The target is the thiamine biosynthesis protein ThiS from Xanthomonadaceae.

Target sequence: MKVEVSLFGAFRGHEPGDRVALTLPEGARVAELREALTQHAQVHWPAAGSALLKYSAFASQSDVLREADALPADGQMAVLPPVSGG

Starting nanobody, numbered sequentially along the chain: EVQLVESGGGVVQPGGSLRLSCAASGFPLSTKFTYWYRQAAGIERELIASIILDVLIDYVDSVKGRFTISRDNSENTMYLQMNSLRAEDTGLYYCAALKNLRNPTDPSNKYWGQGTLVTVSS

Predicted complex (target, then binder):
């Protein structure tokens, strides 16, 4: 399945257009997306950026999703960095 | 059915403050990626602040520490508190909400208000 991840907050500026396209197995969930994006980021982003993915929220257009949730049928996702203390 | 209506714009001296409001109807703001933009004459609209779902609040560097974005979900209204205003803050201020994630930077993929004018002049 094809998934496009839009980058927000501290993740902006790491990719052209602030988006990453990934190919995942059919039936992939948020956990599989987090891992795939993390592997991509370990190659392409500064280490501080890829480390944030462990603590980041993944969302559809309207909902924050849980680790075990299925990905939206339209394959459109957002990754949101953790809220800082200030 | 879907509407965003900005208010609170006006004329203010440098160093002054204004609070803008964005009242939404037809959808809950809490379920959307929501933004404040501004547009100075002759310039493209500029993103200045965002509230994304209930997770992320973000600002561009030029307004950090001076502007505060917030949202009252019970009134379905988003706010922009603008302090320490400067002449370069003059412009038309828009609120916006993202329709979907397919093309999130495309202006046609957002709902827009009509804007509220802020003029900072001595």
């Amino acid at each position: 399945m094809k998934v496009e991840v839009s980058l927000f907050g501290a993740f902006r500026g790491h990719e052209p257009g602030d988006r990453v396209a990934l190919t995942l197995p059919e039936g992939a969930r948020v956990a599989e997306l987090r891992e795939a994006l993390t592997q991509h980021a370990q190659v392409h982003w500064p280490a501080a950026g890829s480390a944030l993915l462990k603590y980041s929220a993944f969302a559809s257009q309207s909902d924050v999703l849980r680790e075990a949730d299925a990905l939206p049928a339209d394959g459109q996702m957002a990754v949101l960095p953790p809220v800082s203390g200030g | 059915e879907v509407q965003l209506v900005e208010s609170g714009g006006g004329v203010v001296q440098p160093g002054g403050s204004l609070r803008l409001s964005c009242a939404a109807s037809g959808f809950p703001l809490s379920t959307k990626f929501t933004y404040w933009y501004r547009q100075a004459a002759g310039i493209e609209r500029e993103l200045i602040a965002s509230i994304i779902l209930d997770v992320l609040i973000d600002y561009v560097d030029s307004v950090k520490g001076r502007f505060t974005i917030s949202r009252d979900n019970s009134e379905n209204t988003m706010y922009l508190q603008m302090n320490s205003l400067r002449a370069e803050d003059t412009g038309l201020y828009y609120c916006a909400a993202l329709k979907n994630l397919r093309n999130p930077t495309d202006p046609s993929n957002k709902y827009w208000g009509q804007g509220t004018l802020v003029t900072v002049s001595s």

All structures and binding changes described here are computed predictions rather than measurements.

## Variant 1: F33V and L101E

Compared with the starting design, F33V with L101E is predicted to reduce affinity greatly, and neither replacement is kept. Binder F33 in CDR1 rests against target F8, Q61 and A78. Binder L101 in CDR3 contacts target S60, Q61 and Q76 through A78, and makes a backbone hydrogen bond to R19. The variant has no reliable pose, but shrinking one hydrophobic side chain and charging another probably undermines this shared patch.

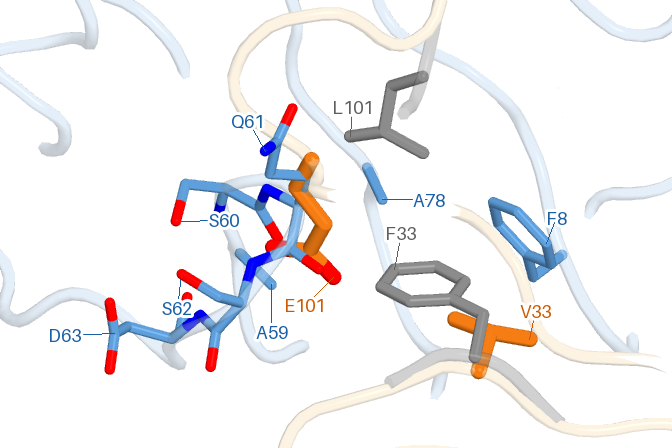
F33V and L101E laid onto the earlier pose, with old side chains gray, new ones orange and target residues, including F8, Q61 and A78, blue. In every panel, a dashed line is a polar contact in that particular model; the text follows the consensus of the predictions, so the two can differ.

## Variant 2: N100D and P104L

With N100D and P104L in CDR3, the modelled complex seems about as tightly bound, so the starting design stays. Binder residue 100 only grazes target Q61 in either form. Binder L104 trades proline's contact with target R19 for one with F8, while binder L101 loses target S60. These changes may roughly cancel.

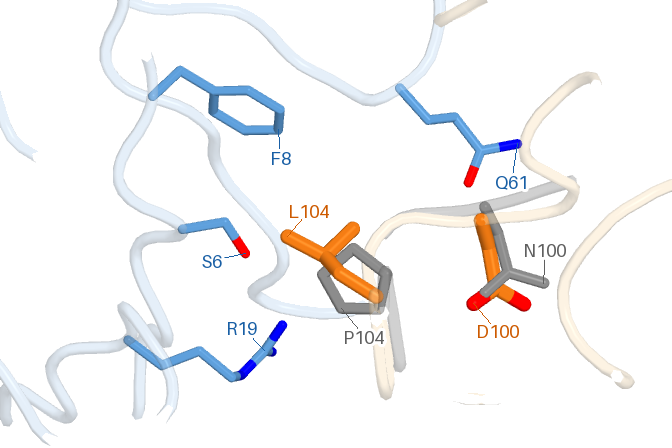
N100D and P104L with target S6, F8, R19 and Q61.

## Variant 3: R102D

The R102D replacement in CDR3 compromises predicted affinity and is dropped. The arginine lies against target Q76 and forms a backbone hydrogen bond to R19, whereas the variant cannot be placed confidently. A short acidic side chain may suit this site poorly, perhaps because target D74 is nearby.

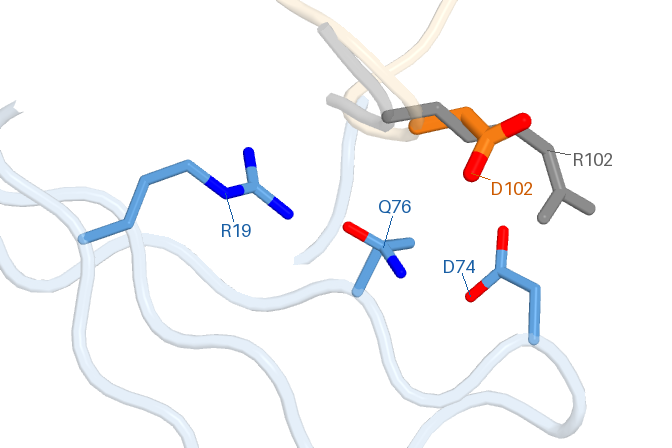
R102D with target R19, D74 and Q76.

## Variant 4: F33M and R102K

For F33M with R102K, computed binding goes down, and both are discarded. Lysine keeps the positive charge, while methionine replaces the flat ring against target F8 with a flexible chain. Losing the ring is a plausible cause, but the pose is uncertain and the two effects cannot be separated.

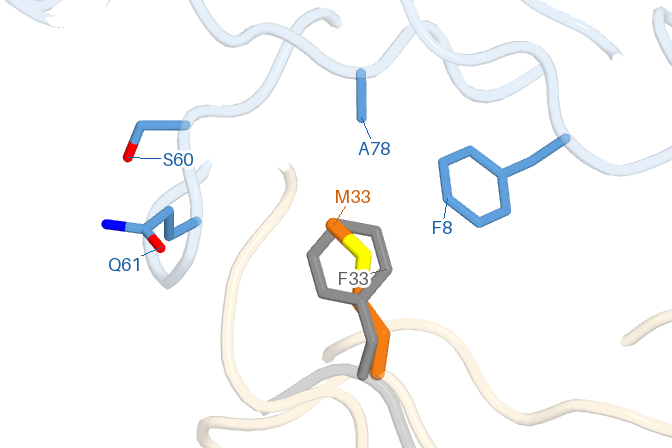
F33M with target F8, Q61 and A78.

## Variant 5: T31V and R102Q

In the modelled complex, the T31V and R102Q variant binds about as favorably as the running best, which stays unchanged. Binder residue 31 in CDR1 still only skims target Q61 and S62. Binder Q102 retains contact with target Q76 but loses the hydrogen bond to R19, suggesting that neither this bond nor the positive charge is essential here.

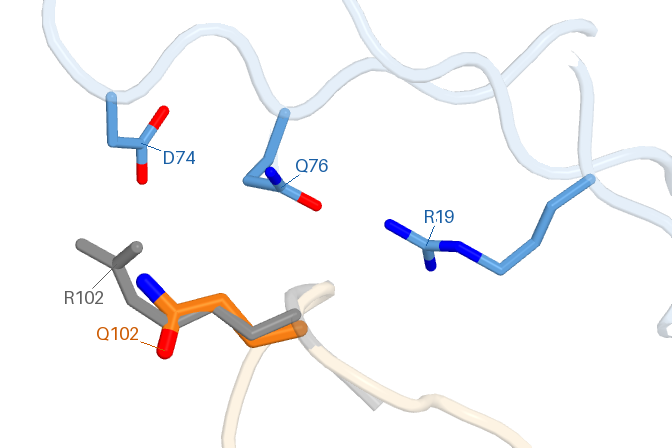
R102Q with target R19, D74 and Q76.

## Variant 6: L53Q and R102T

The predicted effect of L53Q with R102T on binding is a large reduction, and neither is kept. Binder L53 in CDR2 originally leans on target S62. No dependable pose emerges; added polarity at 53, a shorter reach from 102 toward target Q76, or both could be responsible.

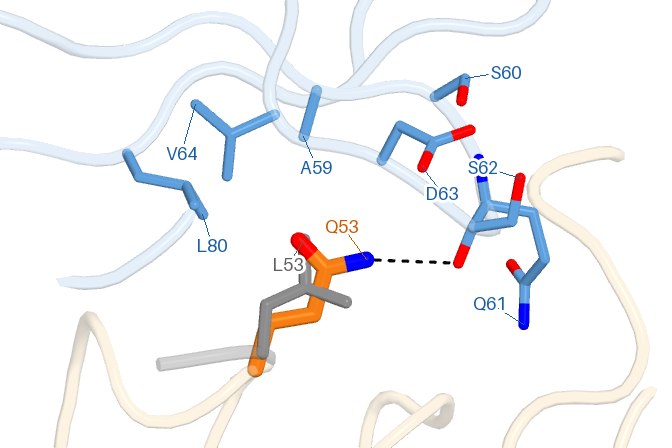
L53Q with target S62, D63, V64 and L80.

## Variant 7: Y35R and L101I

Y35R with L101I is predicted to reduce affinity, leaving the running best in place. Binder Y35 in CDR1 lightly touches target F8, so arginine would bring charge near a hydrophobic surface. Isoleucine branches closer to the backbone than leucine and may fit less well against target Q76 through A78. Without a reliable pose, both explanations are tentative.

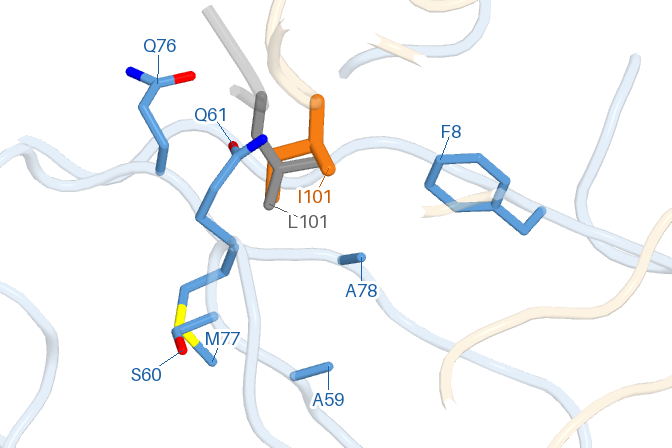
L101I with target Q61, Q76, M77 and A78.

## Variant 8: Y35V and I52N

With Y35V and I52N, the modelled complex seems much more loosely bound, and the pair is dropped. Binder I52 in CDR2 covers target F8 and L80. The new contacts are unresolved, but polar asparagine probably matches these nonpolar partners poorly, and valine removes a ring beside them.

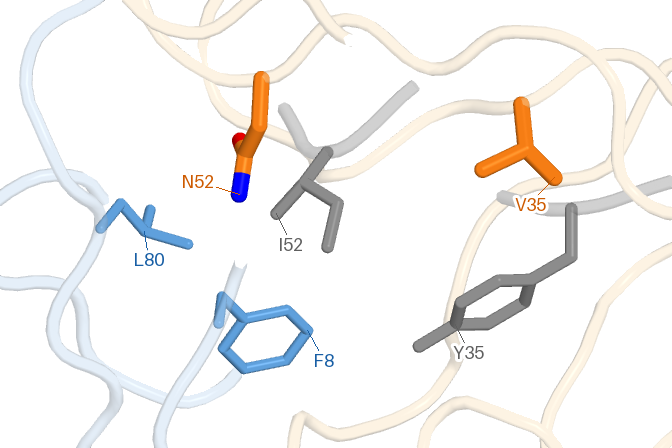
Y35V and I52N with target F8 and L80.

## Variant 9: K99N and N100A

The K99N and N100A replacements compromise predicted affinity and are not retained. Both original CDR3 residues merely brush target Q61, and the variant's placement is uncertain, so the contacts do not explain the loss.

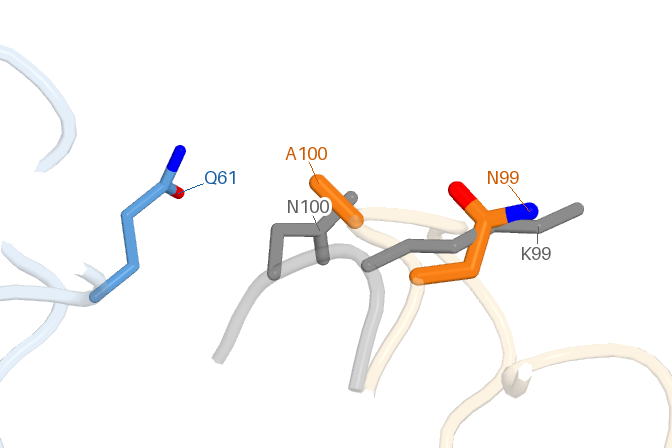
K99N and N100A laid onto the earlier pose beside target Q61.

## Variant 10: L56V and K110Y

For L56V with K110Y, computed binding goes down sharply, and both are discarded. Binder L56 in CDR2 meets target F8 and P81, whereas binder K110 in CDR3 has no persistent contact. Valine may be too short to reach the same surface, although no trustworthy pose confirms this and K110Y could contribute.

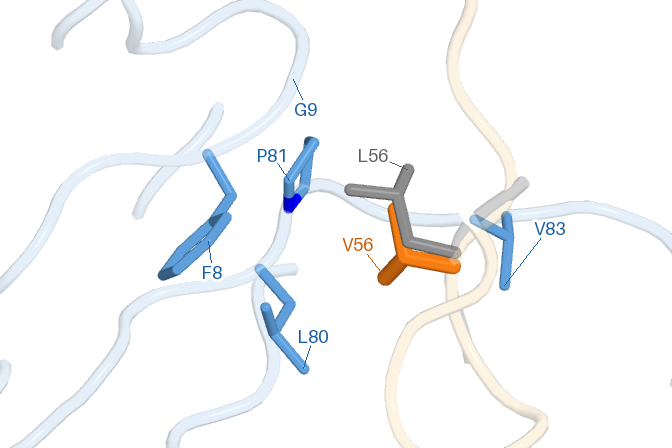
L56V with target F8, L80 and P81.

## Variant 11: T31F and L56W

In the modelled complex, the T31F and L56W variant binds more favorably than the running best and succeeds it. Binder W56 keeps leucine's partners, target F8 and P81, extends over G9, L80 and V83, and hydrogen bonds to the P81 backbone. Tryptophan offers both a broad ring and an NH donor, making it the likelier contributor, though it is not tested alone. Binder F31 makes no lasting contact.

Elsewhere, binder L53 gains target V64, and binder K99 and L101 form backbone hydrogen bonds to target Q61 and S6, respectively. Binder V55 loses target L80, and binder L101 loses target S60.

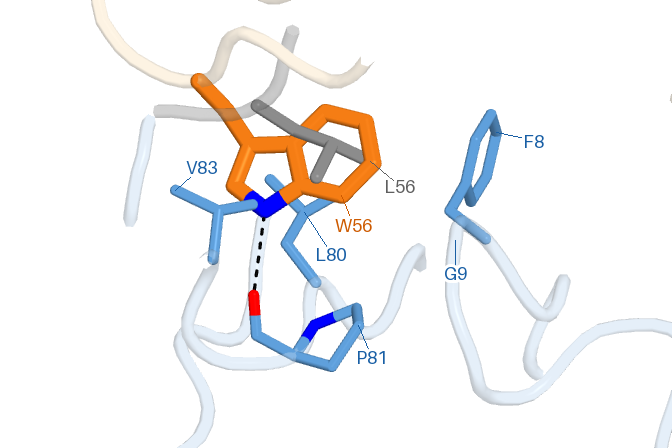
L56W with target F8, G9, L80, P81 and V83.

## Variant 12: F31T and W56V

The predicted effect of F31T with W56V on binding is a large reduction, so binder F31 and W56 stay. The variant amounts to the starting design with only L56V, and it has no reliable pose. Valine lacks tryptophan's breadth and its donor for the target P81 backbone, which probably accounts for the loss.

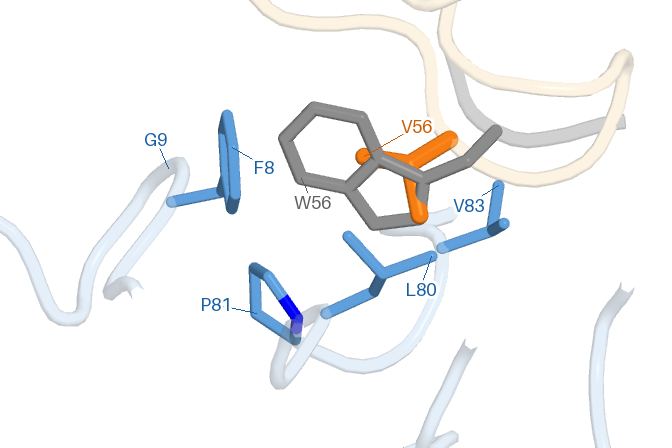
W56V with target F8, G9, L80, P81 and V83.

## Variant 13: F33Q and L53Q

F33Q with L53Q, compared with the running best, is predicted to reduce affinity greatly and is dropped. Binder F33 sits against target F8, Q61 and A78, and binder L53 now spans target S62 through V64. The new contacts are uncertain, but two polar amides presumably substitute poorly for this hydrophobic packing.

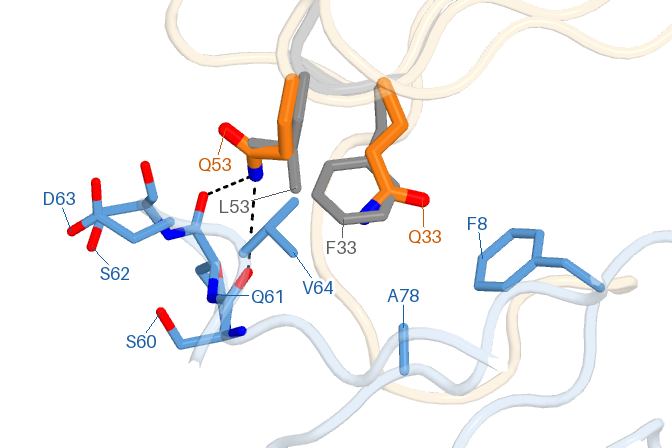
F33Q and L53Q with target F8, Q61, S62, V64 and A78.

## Variant 14: P104H

With P104H in CDR3, the modelled complex seems more tightly bound and becomes the running best. Proline rests on target S6 and R19. Histidine contacts target S6, F8 and D18, and hydrogen bonds to S6 and the L7 backbone. Neighboring binder N103 also gains a hydrogen bond to target R19. Since leucine at 104 reached target F8 without benefit in variant 2, albeit alongside N100D, the polar bonds probably explain the gain.

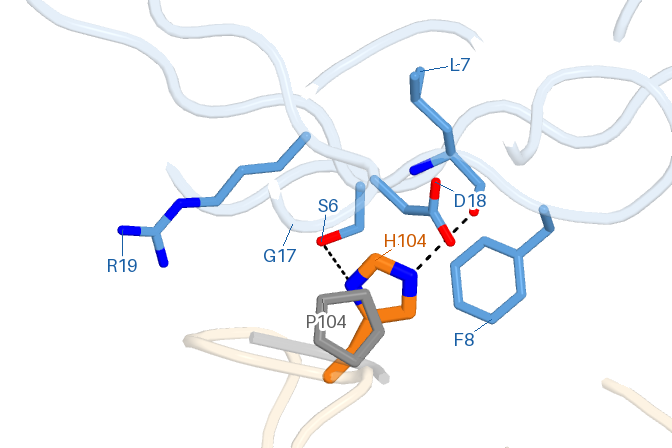
P104H with target S6, L7, F8, D18 and R19.

## Variant 15: N100R and P107L

The N100R and P107L replacements in CDR3 boost predicted affinity, and both are carried forward. Binder residue 100 still only grazes target Q61, and 107 still lacks a stable contact, so any effect seems indirect. Binder R102 gains packing and a salt bridge with target E4, while approaching the like-charged target R19. Binder W56, H104 and T105 lose packing against target F8, S6 and D18, respectively. A shift in the loop could underlie the gain, but neither replacement can be credited alone.

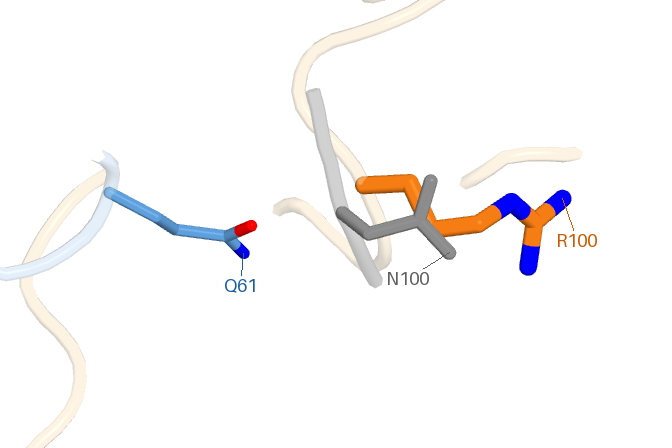
N100R beside target Q61.

## Variant 16: N103Y

For N103Y in CDR3, computed binding goes down, and asparagine is retained. Tyrosine lies against target R19 instead of hydrogen bonding to it. Binder L101 gains a backbone hydrogen bond to target Q61, and binder H104 and T105 recover packing against target S6 and D18, but these apparently do not offset the lost bond.

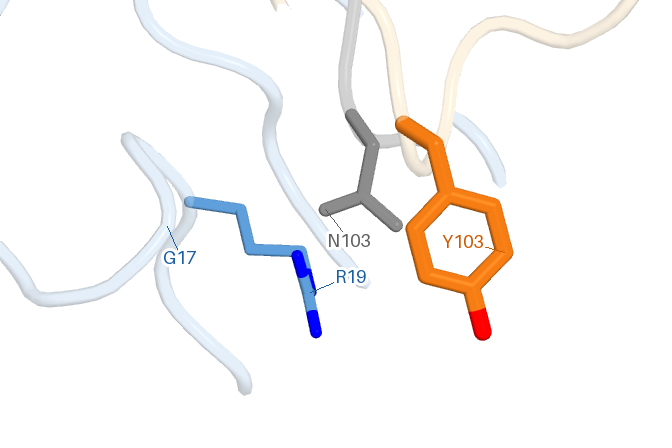
N103Y with target G17 and R19.

## The final design and what the target favors

Variant 15 is the best overall. It carries T31F, L56W, N100R, P104H and P107L, has a confidently modelled interface, and is predicted to bind far better than the starting design.

Final sequence: EVQLVESGGGVVQPGGSLRLSCAASGFPLSFKFTYWYRQAAGIERELIASIILDVWIDYVDSVKGRFTISRDNSENTMYLQMNSLRAEDTGLYYCAALKRLRNHTDLSNKYWGQGTLVTVSS

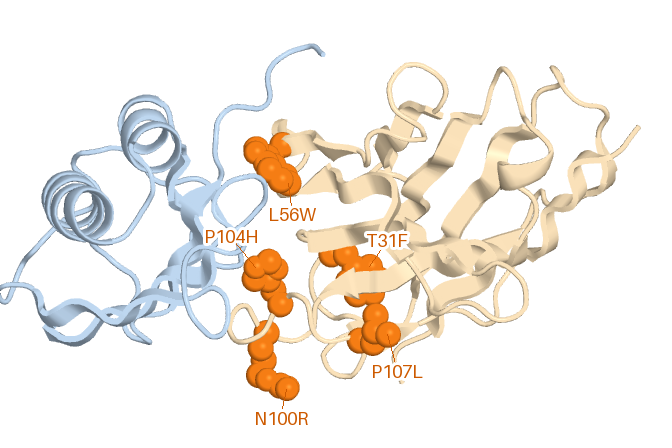
The final complex, with the target pale blue, the binder pale orange and side chains that differ from the start as orange spheres.

The predictions favor a hydrophobic center, with binder F33, I52 and L101 covering target F8, A78 and L80, and binder L53 along the target's S62 to V64 loop. At binder position 56, they favor a large aromatic side chain that can hydrogen bond to the target P81 backbone. Polar CDR3 residues complete the modelled interface: binder H104 bonds to the target L7 backbone, N103 to target R19, and R102 pairs with target E4.

The predictions disfavor aspartate at binder position 102 and tyrosine at 103. They also argue against valine at 56 and against smaller or more polar side chains in the hydrophobic center, although that evidence comes from paired replacements.